Substitutions in a nanobody against a Myb/SANT-like protein

The target was the Myb/SANT-like DNA-binding domain-containing protein of Pleurodeles waltl.

Target sequence: MARASGERAPAFTAQELEKLVDGDLPQYTLFYGPPDQQVSAHQKKDIWRAIAKDVRTLGVHHRRSTHCRKRWEDIRRWSKKTAEAQLGMASQRGRGARRTMTPLMFRILAVAYPELDGRLRESQQT

Starting nanobody, numbered sequentially: EVQLVESGGGLVQAGGSLRLSCVASGIDISTNSMAWYRQPPGNERDWVATIFKEFPVYADSVKGRFTVSRDNAKNTLYLQMNSLEPEDTATYYCWDPTNKIWGQGTLVTVSS

In silico complex, binder last:
């Protein structure tokens, strides 16, 4: 039963986040590629409903498709910021330097931000 | 080693039906998104259909005529093609976007 409006749903677990990534990254071009390679807005909503259904199989919380999409957008943005901070990019050096890239973030970077991914791999070889 | 092998292509008359198969080895396709693309002669590859878990998505040009499915026990992706038209003539490829692996393709020719 839903809680009162003053309380937030629990944070996504690591396993829930993995299912979001498993659901989005294989379709990355269909979501974000050139317009003639993208699926329709209706089909994007249908895919997000399927991702949310998959996330709910974990039995942690009833995640709606819009919440899954929003969380995915947040972790994608966060992965970019964390990578930029670790590369010492001037405008983002401060608080981002306290974060550590996770295996999930590297998966996101490899598909969504391949230039940052390449630079991080080079810097970690030294 | 990951391999995708398509089969089931051939010559069929317009209005006919054909079933394509893509047998995967080295991966478990039940957990991945899998896709079909096609390349008409002299053209670039076009997306045809994707299946994520049990949820299929189709290009508008094939919606209602094509059905993508998979058999987890056989680790095989299928494309059932009905009401075929000459513009469906192409080499059909299965695609694993997770491992970035294409199959070798199977030729479908639809004659009038």
């Amino acid at each position: 039963m839903a809680r009162a409006s003053g309380e937030r749903a629990p944070a996504f677990t690591a396993q829930e986040l993995e299912k979001l990534v498993d659901g989005d990254l294989p379709q990355y071009t269909l979501f974000y590629g050139p317009p003639d390679q993208q699926v329709s807005a209706h089909q994007k909503k249908d895919i997000w409903r399927a991702i949310a259904k998959d996330v709910r199989t974990l039995g942690v919380h009833h995640r709606r498709s819009t919440h899954c999409r929003k969380r995915w957008e947040d972790i994608r943005r966060w992965s970019k910021k964390t990578a930029e901070a670790q590369l010492g990019m001037a405008s983002q050096r401060g608080r981002g330097a306290r974060r550590t890239m996770t295996p999930l973030m590297f998966r996101i970077l490899a598909v969504a931000y391949p230039e940052l991914d390449g630079r991080l791999r080079e810097s970690q070889q030294t | 080693e990951v391999q995708l092998v398509e089969s089931g292509g051939g010559l069929v008359q317009a209005g006919g039906s054909l079933r394509l198969s893509c047998v995967a080895s080295g991966i478990d396709i039940s957990t991945n998104s899998m896709a079909w693309y096609r390349q008409p002669p002299g053209n670039e590859r076009d997306w045809v259909a994707t299946i994520f878990k049990e949820f299929p998505v189709y290009a508008d040009s094939v919606k209602g005529r094509f059905t993508v499915s998979r058999d987890n026990a056989k680790n095989t992706l299928y494309l059932q093609m009905n009401s075929l038209e000459p513009e469906d003539t192409a080499t059909y490829y299965c695609w694993d976007p997770t491992n970035k692996i294409w199959g070798q393709g199977t030729l479908v020719t639809v004659s009038s």

All structures and effects described here came from computation, and none was measured in an experiment.

Round 1 changed the nanobody's phenylalanine 52 to asparagine, in CDR2, and predicted binding was weaker. The ring had rested against the target's helical residues Gly23, Ala50, Ile51 and Asp54, whereas the variant could not be placed reliably. A small polar amide probably covered this largely nonpolar patch poorly.

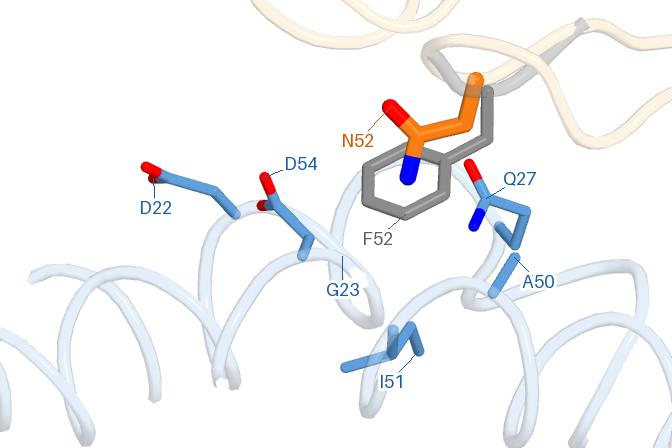
Phenylalanine 52 to asparagine, overlaid on the earlier pose near target Gly23, Ala50, Ile51 and Asp54, with the old side chain gray, the new one orange and the target blue. In every panel, a dashed line is a polar contact in that particular model; some don't hold up in repeat predictions, and the text doesn't count them.

Round 2 combined phenylalanine 55 to leucine in CDR2 with threonine 98 to asparagine in CDR3. The modelled interface improved, and this design became the incumbent, the best so far. Phe55 had touched target Ala50, while leucine lay against Asp46 and Ile47, perhaps fitting the helix more closely. Residue 98 only grazed target Pro26 in either form, and the nanobody's Ser33 lost contact with that proline. Neither substitution could be credited alone.

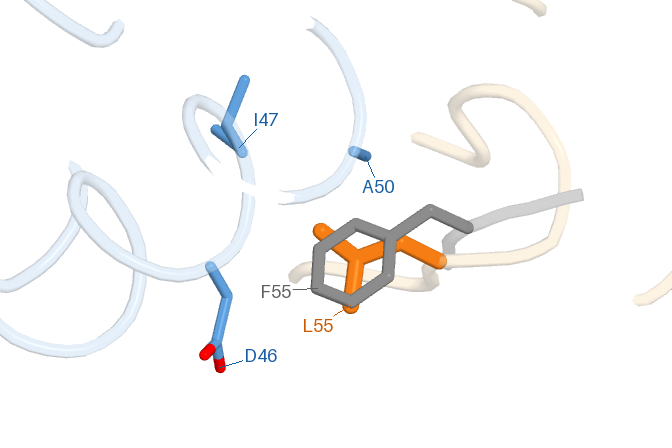
Phenylalanine 55 to leucine beside target Asp46, Ile47 and Ala50.

In round 3, threonine 50 to tryptophan and leucine 55 to asparagine, both in CDR2, were predicted to diminish binding sharply. Thr50 had skimmed target Gln27 and Leu30, and Leu55 had covered Asp46 and Ile47, but now no dependable pose emerged. Crowding by tryptophan, the loss of leucine's nonpolar surface, or both could have been responsible.

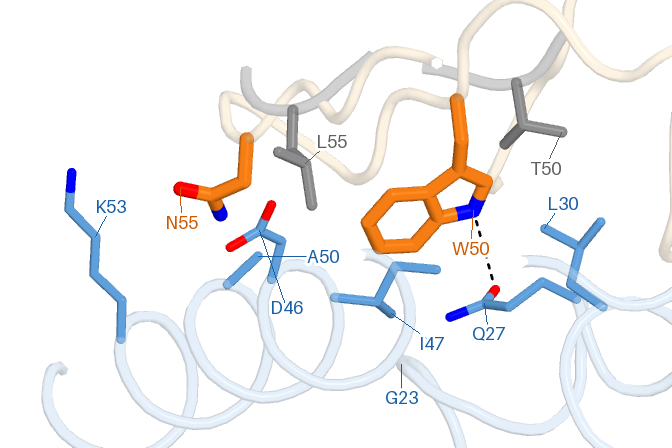
Threonine 50 to tryptophan and leucine 55 to asparagine, with target Gln27, Leu30, Asp46 and Ile47.

Round 4 changed valine 57 to serine and tyrosine 58 to glutamine, also in CDR2. The predicted effect was strongly negative, and the binding position became uncertain. Val57 had sat against target Gln43 and Ile47, and Tyr58 had hydrogen-bonded to Gln43 through its backbone. Since a backbone bond can survive a change of side chain, losing the hydrophobic valine seemed the likelier cause.

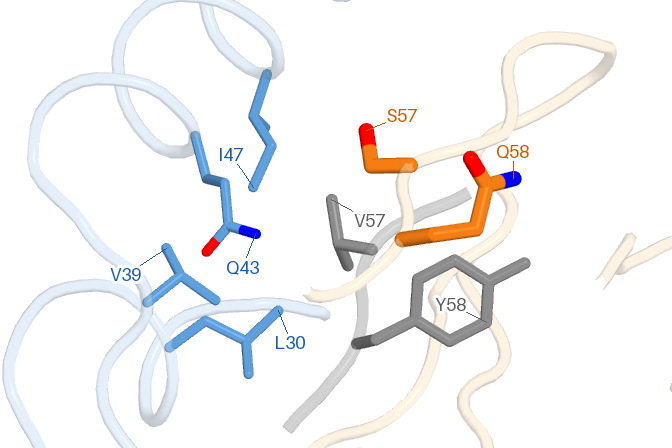
Valine 57 to serine and tyrosine 58 to glutamine near target Gln43 and Ile47.

Phenylalanine 52 to leucine and leucine 55 to asparagine followed in round 5, and the modelled interface deteriorated. Leu52 kept the contacts with target Gly23, Ala50 and Ile51. Asn55 left Asp46 and Ile47 for the target's Ala50 and Lys53, and hydrogen-bonded to its Asp54. The nanobody's Glu54 also formed a backbone bond to that aspartate, but brought a like charge near it. Meanwhile, Ser33 and Tyr58 lost their hydrogen bonds to the target, so the new polar contacts apparently did not repay the losses.

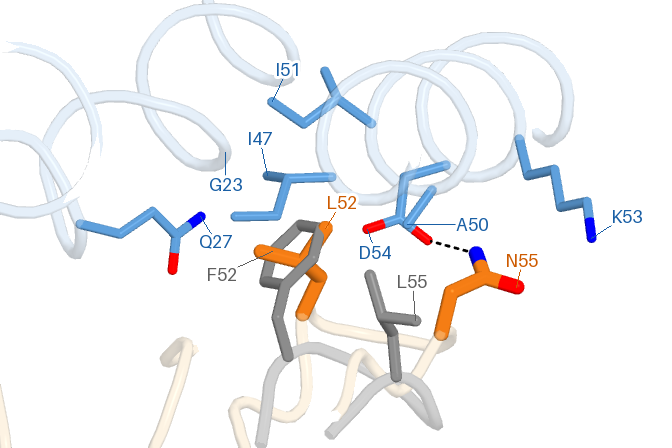
Phenylalanine 52 to leucine and leucine 55 to asparagine among target Gly23, Ala50, Ile51, Lys53 and Asp54.

Round 6 paired serine 33 to methionine in CDR1 with proline 97 to valine in CDR3. Predicted binding was much weaker. Ser33 had hydrogen-bonded to Gln27 and Pro97 had leaned on Pro26, both in a target loop. In a shifted pose, both new side chains met target Ile47, methionine also reached Ala50, and Phe52 lost Ile51. The new hydrophobic contacts seemingly could not replace the original fit.

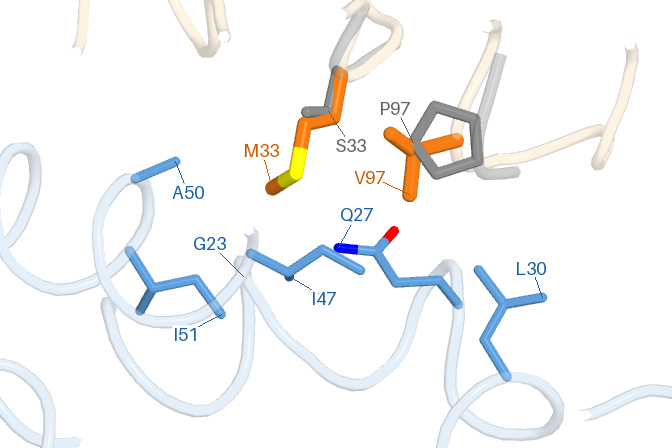
Serine 33 to methionine and proline 97 to valine near target Ile47 and Ala50, with the old binder overlaid on the new pose.

Round 7 brought proline 56 to lysine in CDR2 and proline 97 to glycine in CDR3. The pair was predicted to boost binding and was carried forward. Residue 56 had no lasting target contact in either form, and glycine only brushed Pro26. The gains lay elsewhere: Ser33 and Asn98 settled against target Pro26, and the nanobody's Glu54 formed a salt bridge with target Lys53, although Val57 lost Ile47. Removing two rigid prolines may have let the loops adjust.

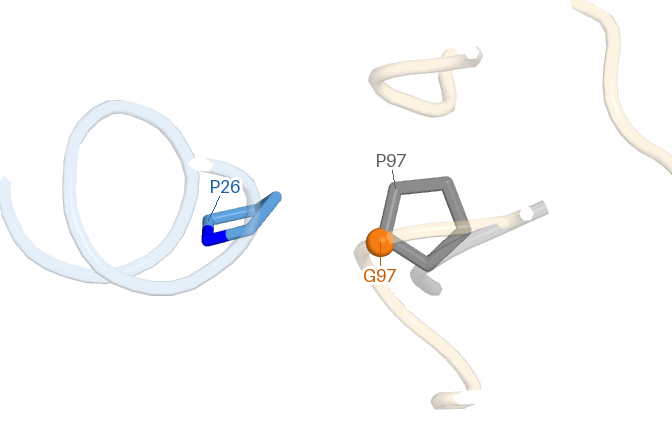
Proline 97 to glycine beside target Pro26.

With serine 33 to asparagine and leucine 55 to tyrosine in round 8, the modelled interface deteriorated badly. In the incumbent, Ser33 had engaged target Pro26 and Gln27, and Leu55 had spanned Asp46, Ile47 and Ala50. The variant found no convincing placement. Both replacements were larger, and either may have overfilled its site.

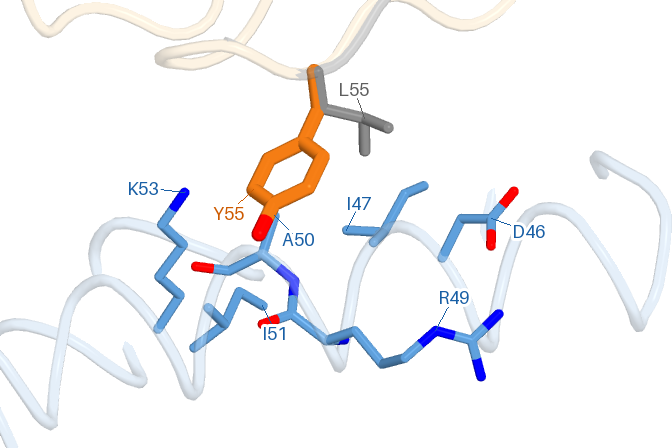
Leucine 55 to tyrosine, overlaid on the earlier pose near target Asp46, Ile47 and Ala50.

Round 9 changed tyrosine 58 to serine, leaving predicted binding essentially unchanged and the incumbent in place. The backbone hydrogen bond to target Gln43 survived, suggesting that the ring was dispensable. The salt bridge from Glu54 to target Lys53 disappeared at no evident cost.

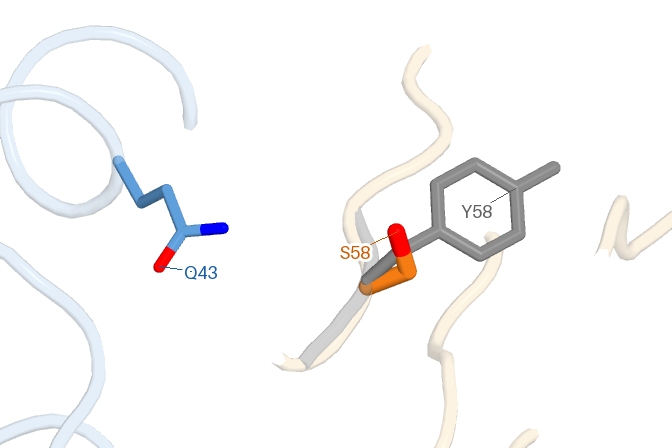
Tyrosine 58 to serine beside target Gln43.

Round 10 tested serine 33 to methionine alone, and the predicted effect was severely negative. Where serine had fitted against target Pro26 and bonded to Gln27, methionine gave no reliable complex. It was probably too long for the space and could not reproduce the hydroxyl's bond. This substitution may therefore explain much of round 6.

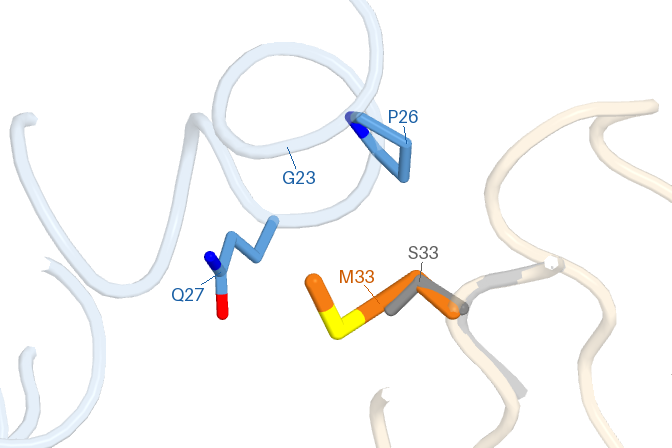
Serine 33 to methionine near target Gly23, Pro26 and Gln27.

In round 11, lysine 100 to arginine in CDR3 made predicted binding stronger, giving a new incumbent. Arginine preserved lysine's hydrogen bond to the backbone of target Leu25 and added contact with Val111. Its longer reach and broad, flat guanidinium group plausibly let it do both.

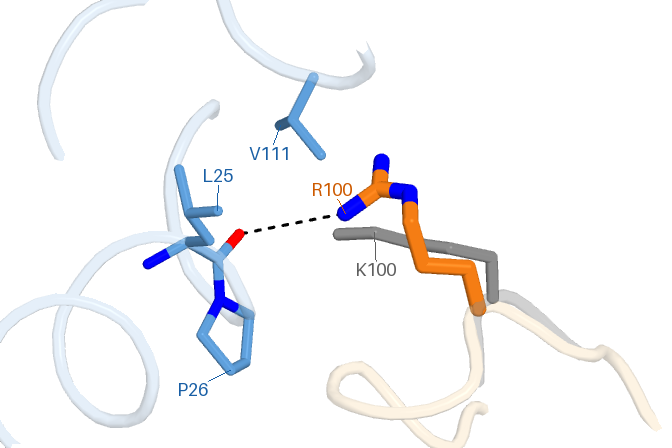
Lysine 100 to arginine with target Leu25, Pro26 and Val111.

Round 12 joined phenylalanine 52 to tryptophan with valine 57 to leucine. The predicted effect was neutral, and neither was kept. Tryptophan covered the same target residues, Gly23, Ala50 and Ile51, while leucine retained Gln43 and regained Ile47. Larger hydrophobic side chains thus seemed tolerated here, though together they brought no gain.

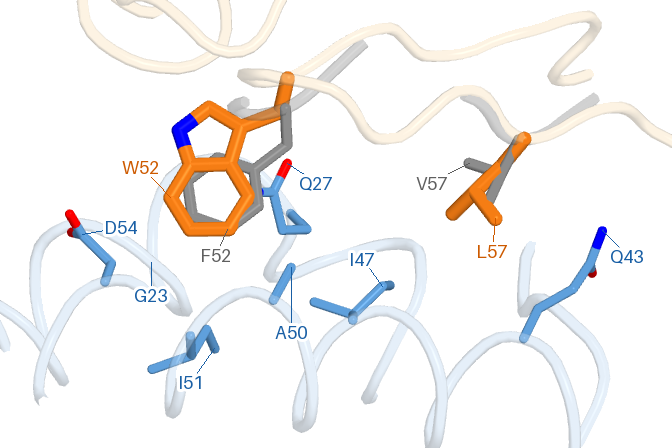
Phenylalanine 52 to tryptophan and valine 57 to leucine against target Gly23, Gln43, Ile47, Ala50 and Ile51.

Serine 33 to glutamate and phenylalanine 52 to leucine, in round 13, were predicted to diminish binding greatly. The nanobody adopted a different pose. Residue 33 left target Pro26 and Gln27 for Tyr28 and Thr29, hydrogen-bonding to Thr29 and the backbones of Thr29 and Leu30. Leu52 abandoned the helical patch for Tyr28 and Leu30. Because leucine had stayed on that patch in round 5, the larger, charged glutamate was the likelier cause of the move.

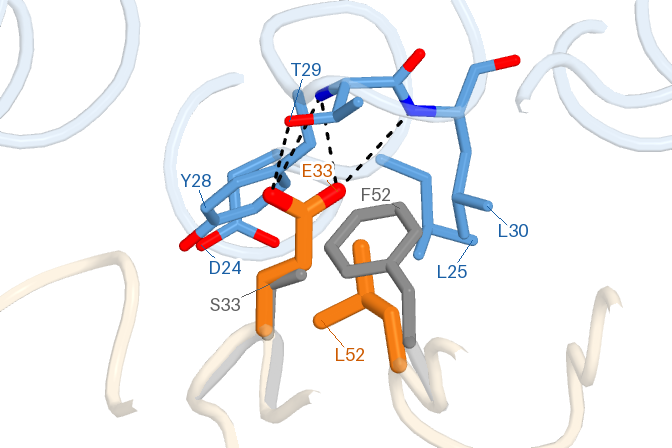
Serine 33 to glutamate and phenylalanine 52 to leucine near target Tyr28, Thr29 and Leu30, with the old binder overlaid on the new pose.

Round 14 changed leucine 55 to phenylalanine and glycine 97 to alanine, and predicted binding was far weaker. Phe55 kept target Asp46 and Ile47 but lost Ala50, while Ala97 pressed more closely on Pro26. The pose shifted: the framework residue Trp47 traded target Leu30 and Val39 for Gln37, and Phe52 traded Gly23 for Gln27 and Ile47. Bulk alone hardly explained this, since the starting design had accommodated Phe55 and Pro97.

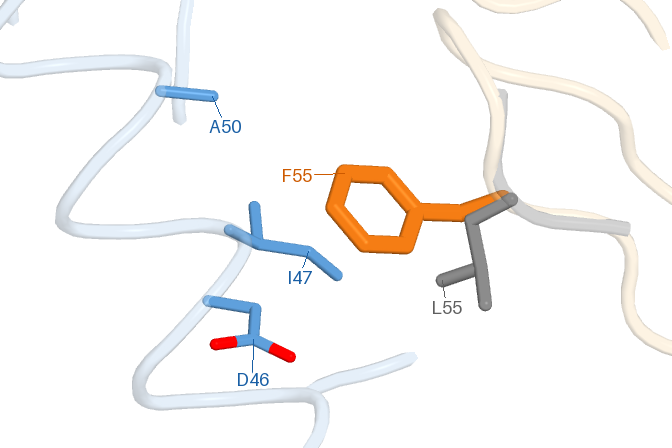
Leucine 55 to phenylalanine near target Asp46, Ile47 and Ala50, with the old binder overlaid on the new pose.

Round 15 made lysine 53 to tryptophan in CDR2 and asparagine 98 to threonine, with a negative predicted effect. Lysine's salt bridge to target Asp54 gave way to a hydrogen bond and contacts with Asp54 and Thr57. Thr98 touched target Asp22, which asparagine had only skirted, while Phe52 gained Asp54 and Trp95 gained Pro26. Losing the charge pair may have outweighed these additions, though the substitutions were not separated.

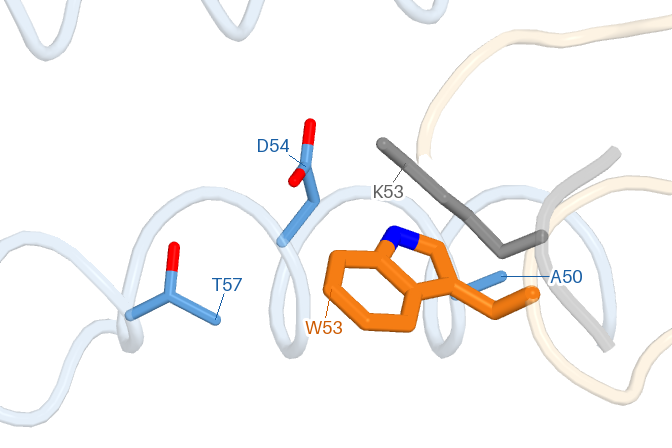
Lysine 53 to tryptophan with target Ala50, Asp54 and Thr57.

In round 16, threonine 50 to glutamine was predicted to diminish binding. Threonine had made only glancing contact with target Gln27 and Leu30, whereas glutamine hydrogen-bonded to the first and lay against the second. These contacts did not explain the decline, although, as with tryptophan, the site may have had little spare room.

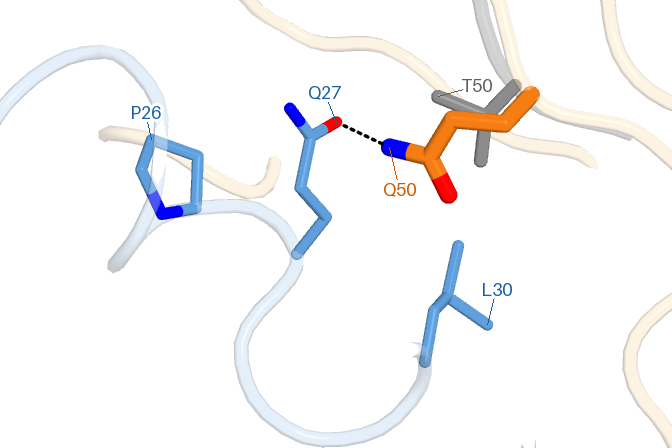
Threonine 50 to glutamine near target Pro26, Gln27 and Leu30.

The best design overall was the incumbent from round 11, with a confidently modelled interface and much stronger predicted binding than the start. It carried phenylalanine 55 to leucine, proline 56 to lysine, proline 97 to glycine, threonine 98 to asparagine and lysine 100 to arginine.

Final sequence: EVQLVESGGGLVQAGGSLRLSCVASGIDISTNSMAWYRQPPGNERDWVATIFKELKVYADSVKGRFTVSRDNAKNTLYLQMNSLEPEDTATYYCWDGNNRIWGQGTLVTVSS

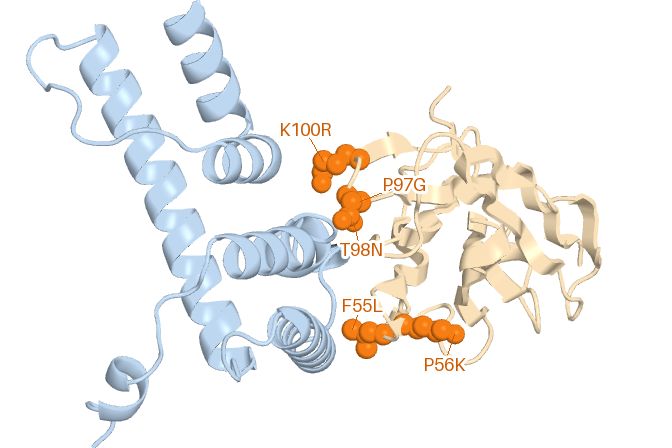
The final complex, with the target pale blue, the nanobody pale orange and the side chains that differ from the start as orange spheres.

Against the target's helices, the predictions favored hydrophobic CDR2 side chains: an aromatic ring at 52 over Gly23, Ala50 and Ile51, leucine at 55 over Asp46, Ile47 and Ala50, and valine or possibly leucine at 57 beside Gln43. The nanobody's Lys53 supplied a positive partner for target Asp54, while position 58 appeared to contribute mainly its backbone. At the target's loops, they favored a small serine at 33 for Pro26 and Gln27, with Trp47 resting on Leu30 and Val39. Arginine at 100 linked the target's Leu25 backbone with Val111, and glycine at 97 was favored alongside lysine at 56.

The predictions argued against enlarging Ser33 or Thr50, and against designs with polar residues at 52, 55 or 57, although several of these were tested only in pairs. Extra contacts were no guarantee of stronger predicted binding, especially when they came with a displaced pose.